The target is a DUF2218 domain-containing protein from Terasakiella pusilla.

Target sequence: MIGCHAIVKTEQASKYLQQLCKHFSHKIEVEYTPTAGLIKFPPAFCELKATPDSLTFYFETESTENQKVYQDVLESHLVRFAHKETLSFVWKEGAV

Starting nanobody, numbered sequentially along the chain: EVQLVESGGGLVQAGGSLRLSCVASGIDLDMDWMAWYRQPPGNERDWVATISDDTPKYADSVKGRFTVSRDNAKNTLYLQMNSLEPEDTATYYCWDPLRNIWGQGTLVTVSS

Predicted complex (target, then binder):
């Protein structure tokens, strides 16, 4: 398993966390609260954490090629939810 | 039980075109995001294209030649391959990243 993370600066972190988790919960297993989420794509998964000023993603995936696919899909969904602001994604290897 | 079945592969001359299909069965597949990969003979599986909603992304080696699309009514993902080159020879797979399900693959051979 290969890990990566991103920290996205936003004052709307809890809102976006819940929107994203609700969206995927129609398709796959998701657990979430207003401040923490877990989206399961076995054997991969994505953890989310919201603070007043940031939304943090942590992915574990089987390969760097699969990692790219998951990153692209998350970014595209958040961009759609965040129609009132521009989000910046910087993915880094490993855990937060 | 979800299954993905690729079809449409075969032998084609360089410069030719093929359209691959990936049909999902077992559930009503959400086509929000799907991917195509390929494995050239004796090599690792390489990413080819991803479609998320109506926004596709492509590997540089296929950009401008390949087009990914979907038909929601048929629960089918397509890969249109134009201007094929011998280096496009590979077994092509579709992948559902949400469920981590791969098809069994369809062989494309491009002859010079």
């Amino acid at each position: 398993m290969i890990g990566c993370h991103a920290i996205v600066k936003t004052e709307q972190a809890s809102k976006y966390l819940q929107q994203l988790c609700k969206h995927f919960s129609h398709k796959i297993e998701v657990e979430y609260t207003p401040t923490a989420g877990l989206i399961k794509f076995p054997p991969a998964f994505c953890e989310l954490k919201a603070t007043p000023d940031s939304l943090t993603f942590y992915f574990e995936t089987e390969s760097t090629e699969n990692q790219k696919v998951y990153q692209d899909v998350l970014e595209s969904h958040l961009v759609r939810f965040a129609h009132k602001e521009t989000l910046s994604f910087v993915w880094k290897e490993g855990a937060v | 039980e979800v299954q993905l079945v690729e079809s449409g592969g075969g032998l084609v001359q360089a410069g030719g075109s093929l359209r691959l299909s990936c049909v999902a069965s077992g559930i009503d597949l959400d086509m929000d995001w799907m991917a195509w990969y390929r494995q050239p003979p004796g090599n690792e599986r390489d990413w080819v294209a991803t479609i998320s909603d109506d926004t596709p992304k492509y590997a540089d080696s296929v950009k401008g030649r390949f087009t990914v699309s979907r038909d929601n009514a048929k629960n089918t993902l397509y890969l249109q391959m134009n201007s094929l080159e011998p280096e496009d020879t590979a077994t092509y797979y579709c992948w559902d990243p949400l469920r981590n399900i791969w098809g069994q693959g369809t062989l494309v051979t491009v002859s010079s």

All structures and outcomes described here come from computed predictions of the interface, and no affinity has been measured.

## Design 1: positions 30, 95 and 98

With D30Y, W95G and L98F, predicted affinity falls relative to the starting nanobody. Originally, the binder's Asp30 forms a salt bridge with target Lys27, while in CDR3 its Trp95 covers target Asn66, Val69 and Tyr70, and its Leu98 meets target Phe24, Lys27, Ile28 and Phe41. The variant cannot be placed reliably. Removing the large tryptophan ring is plausibly costly, but the substitutions cannot be separated.

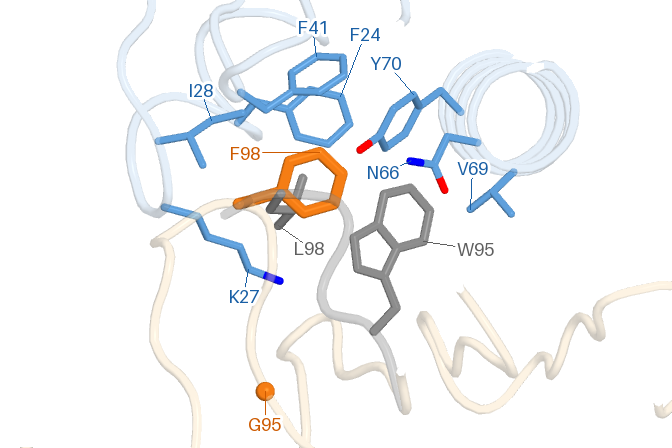
L98F and W95G near target Phe24, Phe41, Val69 and Tyr70, with old side chains in gray, new ones in orange and target residues in blue. In every panel, a dashed line is a polar contact in that particular model; the text counts only contacts that most of the models share.

## Design 2: position 50

T50K, in CDR2, is predicted to bind worse than the starting nanobody. The binder's Thr50 only grazes target Val69, and the variant has no dependable model. A long, charged side chain may be hard to accommodate beside this nonpolar residue.

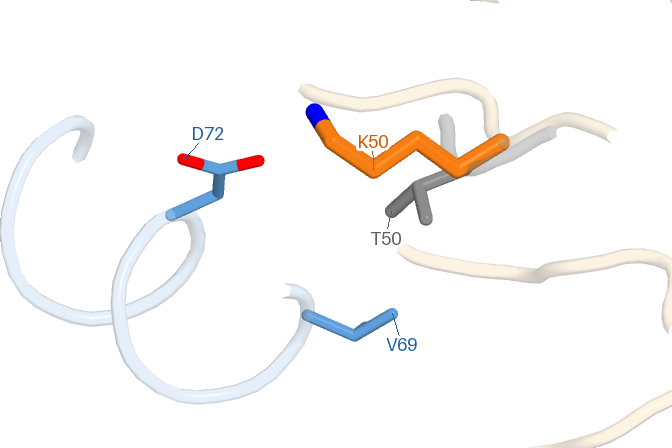
T50K beside target Val69 and Asp72.

## Design 3: positions 30 and 100

Combining D30K and N100T is expected to reduce affinity. The former reverses a charge paired with target Lys27. The latter replaces a CDR3 asparagine that hydrogen-bonds to target Glu62 and the backbone of Pro42. The resulting complex is too uncertain to show which change matters.

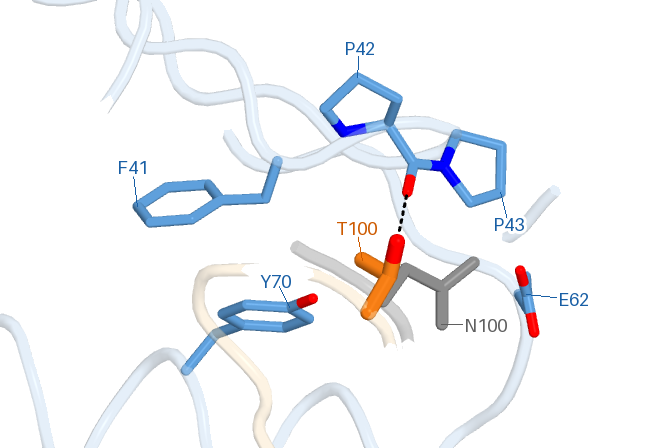
N100T near target Pro42, Pro43 and Glu62.

## Design 4: positions 30 and 33

Predicted affinity rises sharply with D30R and W33D, both in CDR1, and this becomes the best design so far. The binder's Arg30 makes no lasting contact, and its Trp33 no longer lies across target Phe24, Phe41, Val69, Tyr70 and Val73. Instead, Asp33 pairs with target Lys27, hydrogen-bonds to His77 and stays against Val73. The binder's Asp53 also reaches target His77, and its Lys57 gains a salt bridge with target Glu75. A small polar group may let the nanobody sit better along the target helix, although both substitutions could contribute.

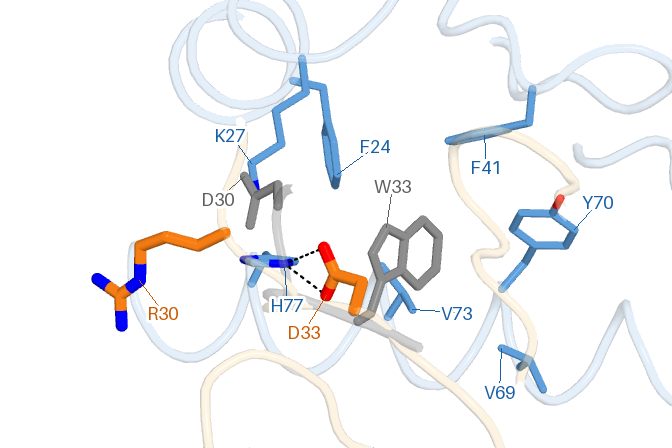
W33D and D30R with target Phe24, Lys27, Val73 and His77.

## Design 5: positions 29, 33 and 100

Against design 4, the combination of L29I, D33M and N100A is predicted to bind much worse. Before substitution, the binder's Leu29 has no stable contact and its Asn100 only brushes the target. Methionine cannot reproduce the polar bonds of Asp33, making that change the likeliest cause, but no trustworthy structure emerges to confirm it.

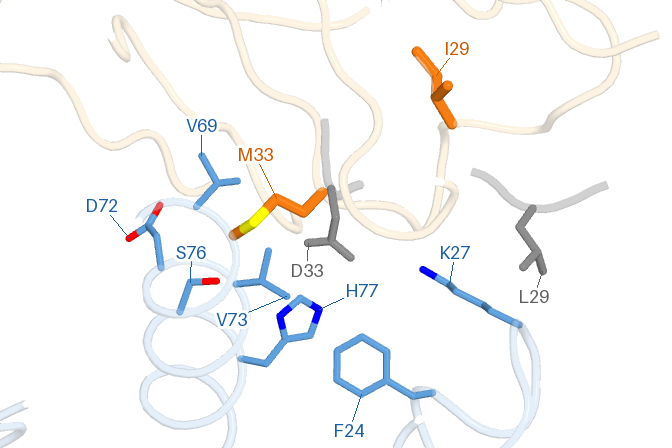
D33M and L29I near target Lys27, Val73 and His77.

## Design 6: position 33

D33F alone is expected to reduce affinity greatly. The new ring touches target Phe24 and Val73, but the bonds to Lys27 and His77 disappear, as does the salt bridge from binder Lys57 to target Glu75. A new hydrogen bond from binder Ser52 to target Ser76 does not compensate. Despite its nonpolar neighbours, position 33 appears to benefit more from polar bonding.

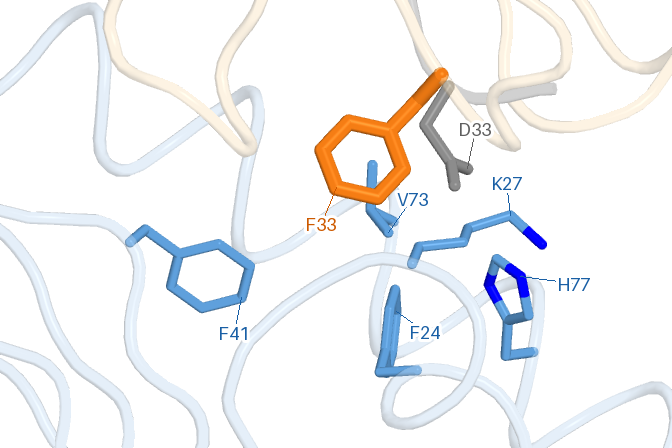
D33F among target Phe24, Lys27, Val73 and His77.

## Design 7: position 98

Predicted affinity falls with L98I. Isoleucine keeps the contacts of leucine with target Phe24, Ile28 and Phe41 and adds Lys27, so the contacts do not explain the result. Branching closer to the backbone may suit this hydrophobic patch less well.

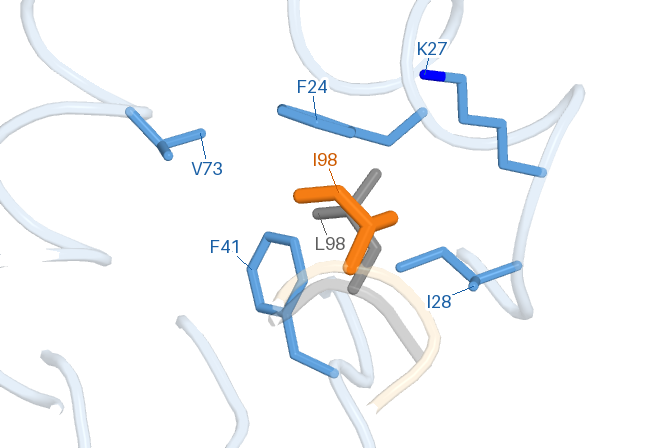
L98I against target Phe24, Lys27, Ile28 and Phe41.

## Design 8: position 33

D33T brings a large fall in predicted affinity. Threonine retains target Val73 but bonds to neither Lys27 nor His77, and the binder's Ser52, Asp53 and Lys57 also lose contacts. Being small and polar is apparently insufficient, which points to the carboxylate of aspartate as the useful feature.

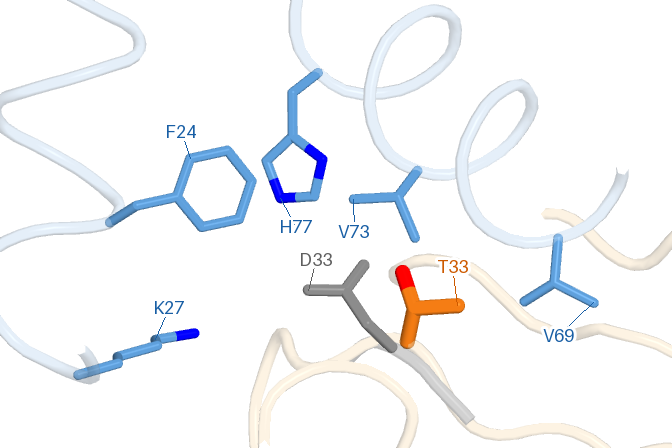
D33T near target Lys27, Val73 and His77.

## Design 9: positions 33, 52 and 55

A design carrying D33W, S52N and T55I is predicted to bind far worse. It restores the original tryptophan and alters CDR2, where binder Ser52 rests against target Val73 and binder Thr55 skims target Ser76. Its placement is uncertain. The result agrees with the other replacements of Asp33, though the CDR2 changes may add to it.

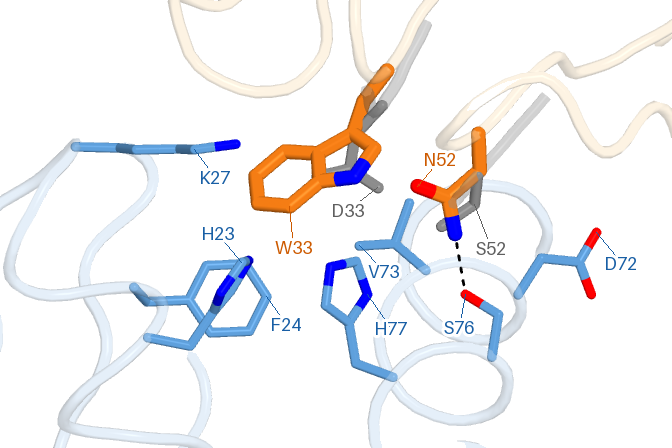
D33W and S52N near target Lys27, Val73, Ser76 and His77.

## Design 10: position 35

A35E is expected to reduce affinity severely. The binder's Ala35, in CDR1, sits against target Val69, and the variant yields no credible complex. Glutamate probably forces both bulk and charge into a close, nonpolar contact.

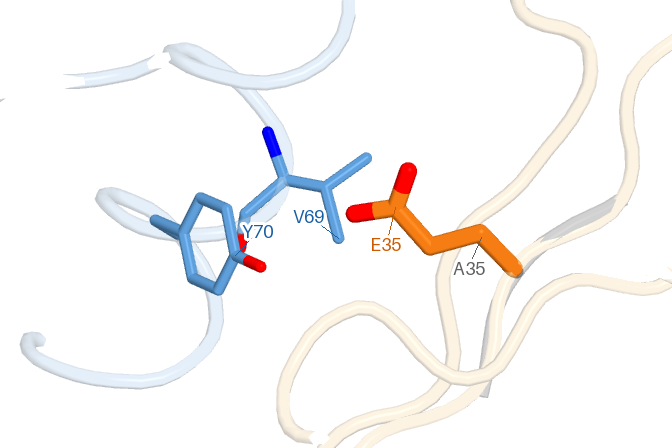
A35E, laid onto the earlier design's pose, beside target Val69 and Tyr70.

## Design 11: positions 33 and 97

With D33G and P97S, predicted affinity falls. The binder's Gly33 hardly reaches the target, and its Ser97 keeps a backbone hydrogen bond to target Tyr70 but loses Val69. The decline is smaller than with the other replacements of Asp33, perhaps because binder Asp32 takes over the hydrogen bond to target His77.

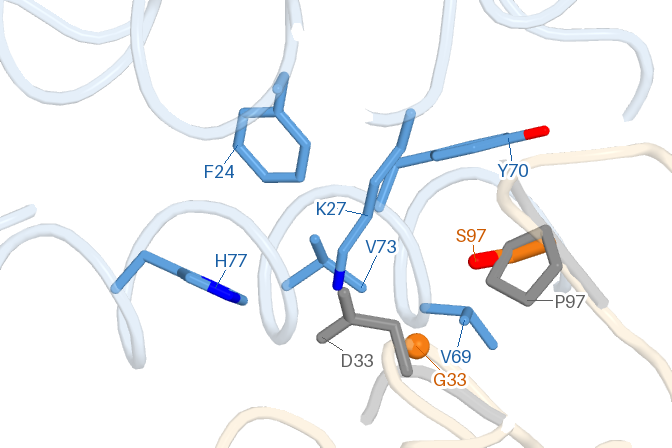
P97S and D33G near target Val69, Tyr70, Val73 and His77.

## Design 12: position 53

D53A, in CDR2, is expected to enhance affinity and is carried forward in the best design so far. The binder gives up its salt bridge with target Arg80, but Ala53 fits against target Ser76 and His77 and hydrogen-bonds to Arg80 through its backbone. Binder Leu98 also regains target Lys27. The salt bridge may be worth less than the closer fit that a methyl group allows.

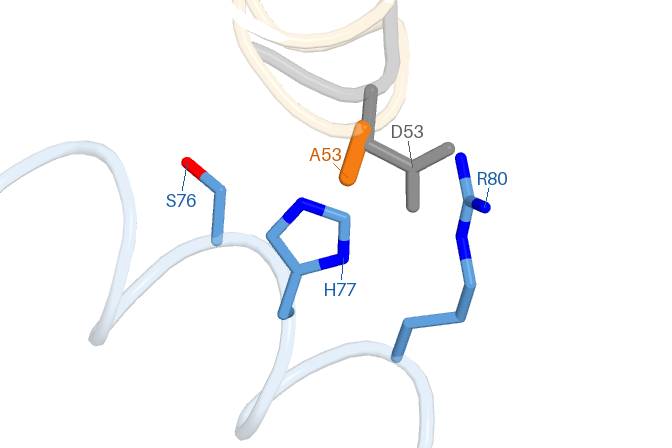
D53A beside target Ser76, His77 and Arg80.

## Design 13: positions 55, 57 and 97

Adding T55S, K57R and P97V to design 12 raises predicted affinity, and all are retained in the best design so far. The binder's Ser55 remains marginal. Its Arg57 keeps the salt bridges with target Asp72 and Glu75 and lies more closely along Glu75, despite approaching the positive Lys68. Its Val97 loses the backbone bond to target Tyr70 but extends the nonpolar contact from Val69 and Tyr70 to Val73. Either arginine or valine could plausibly account for the gain.

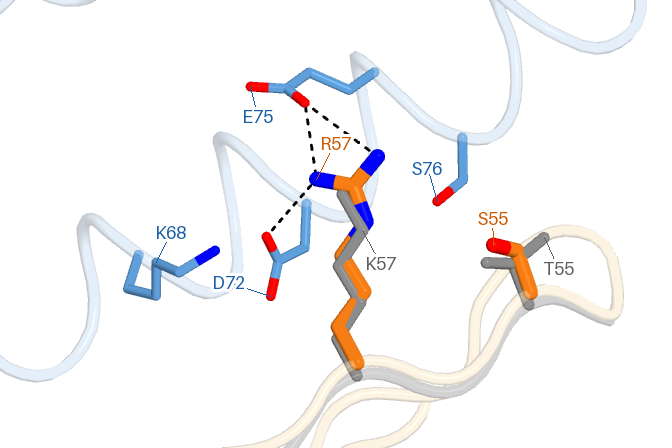
K57R and T55S near target Lys68, Asp72, Glu75 and Ser76.

## Design 14: positions 32, 52 and 53

Compared with design 13, the variant with D32A, S52A and A53D is predicted to bind worse. The binder loses the salt bridge from Asp32 to target Lys27 and the hydrogen bond from Ser52 to target His77. Asp53 pairs with target Arg80 again, and binder Met31 gains a backbone bond to target Lys27, but these apparently do not make up the difference.

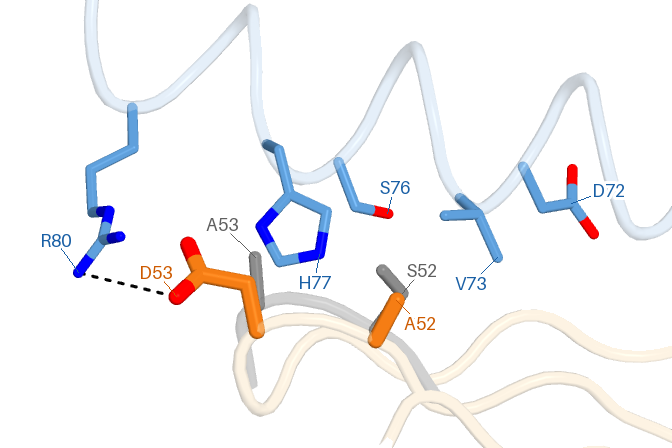
A53D and S52A near target Val73, Ser76, His77 and Arg80.

## Design 15: positions 33, 57 and 100

Predicted affinity falls steeply with D33W, R57G and N100L. These remove the side chains that bond to target His77, pair with target Asp72 and Glu75, and touch target Pro42, respectively. No convincing arrangement is found, and the individual costs remain unknown.

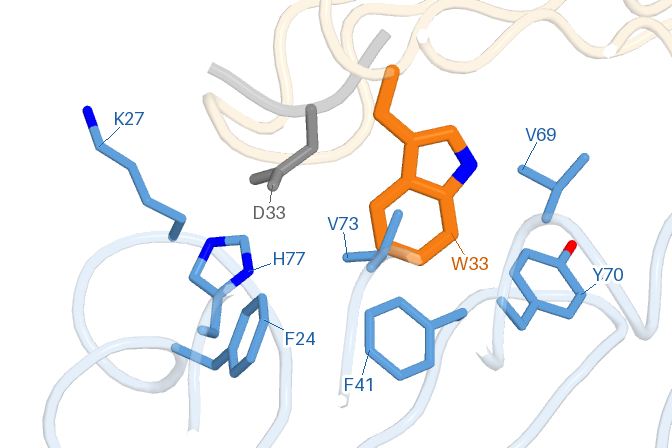
D33W with target Phe24, Phe41, Val73 and His77.

## Design 16: positions 52, 53 and 57

Together, S52A, A53D and R57K are expected to reduce affinity. The binder's Lys57 preserves the salt bridges with target Asp72 and Glu75, and its Asp53 pairs with target Arg80, but its Ala52 cannot hydrogen-bond to target His77. Design 14 shares S52A and A53D, suggesting that this pair is unfavorable, although the serine's contribution is not isolated.

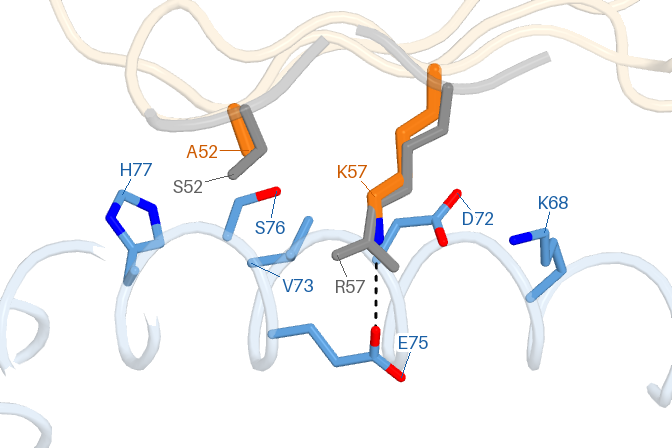
R57K and S52A near target Asp72, Val73, Glu75 and His77.

## Design 17: positions 50 and 55

The design with T50L and S55Q is predicted to bind worse. By this stage the binder's Thr50 hydrogen-bonds to target Asp72, and leucine exchanges that bond for contact with Val73. Binder Gln55 stays peripheral, while binder Ala35 loses target Val69. As with lysine earlier, a larger residue at position 50 may hold the surfaces apart.

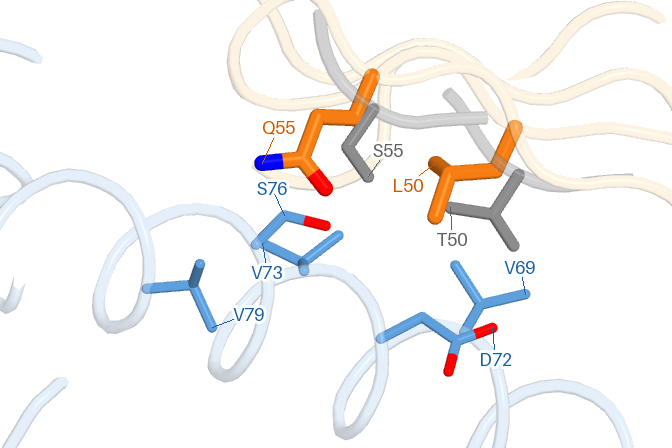
T50L and S55Q near target Val69, Asp72, Val73 and Ser76.

## Design 18: positions 52, 53 and 98

S52L, A53G and L98F produce a large drop in predicted affinity. The binder's Leu52 loses the hydrogen bond to target His77, its Gly53 makes no persistent contact, and its Phe98 keeps target Phe24 and Lys27 but loses Ile28 and Phe41. The bond from binder Thr50 to target Asp72 also goes. Fit seems to suffer in both CDR2 and CDR3, so no single substitution can be blamed.

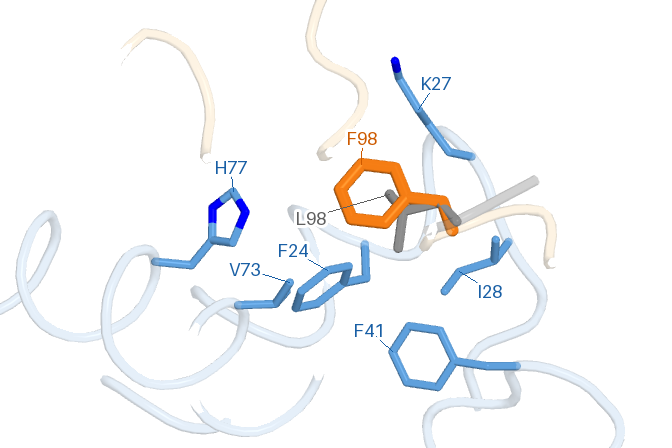
L98F near target Phe24, Lys27, Ile28 and Phe41.

## The resulting design

Design 13 is the best overall, carrying D30R, W33D, D53A, T55S, K57R and P97V. It has a confidently modelled interface and is predicted to bind far better than the starting nanobody.

Final sequence: EVQLVESGGGLVQAGGSLRLSCVASGIDLRMDDMAWYRQPPGNERDWVATISADSPRYADSVKGRFTVSRDNAKNTLYLQMNSLEPEDTATYYCWDVLRNIWGQGTLVTVSS

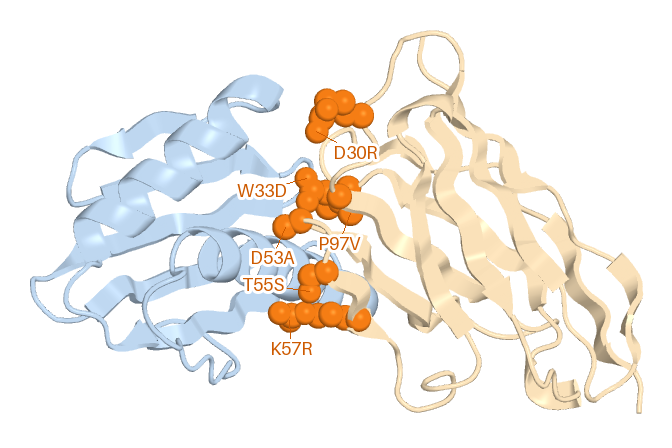
The whole final complex, with the target in pale blue, the binder in pale orange and side chains that differ from the start as orange spheres.

## What the target favors

The predictions favor a nonpolar core over target Val69, Tyr70 and Val73, supplied by binder Ala35, Trp95 and Val97, with binder Leu98 filling the patch formed by target Phe24, Ile28 and Phe41. The framework residues Tyr37 and Trp47, never varied, cover the target helix from Glu65 to Val69.

Around this core, the predictions favor precisely placed polar groups. The best supported is binder Asp33, which in the final model hydrogen-bonds to target His77 while binder Asp32 pairs with target Lys27. In CDR2, compact residues are preferred: Thr50 bonding to target Asp72, Ser52 bonding to target His77, and Ala53 beside target Ser76. A positive residue at binder position 57 complements target Asp72 and Glu75, although the evidence for positions 32, 52, 57, 95 and 97 comes only from combined substitutions.

The predictions argue against replacing binder Asp33, especially with an aromatic residue or threonine, against long charged side chains at positions 35 and 50, and against isoleucine at position 98. They also disfavor aspartate at position 53, even though it forms a salt bridge with target Arg80.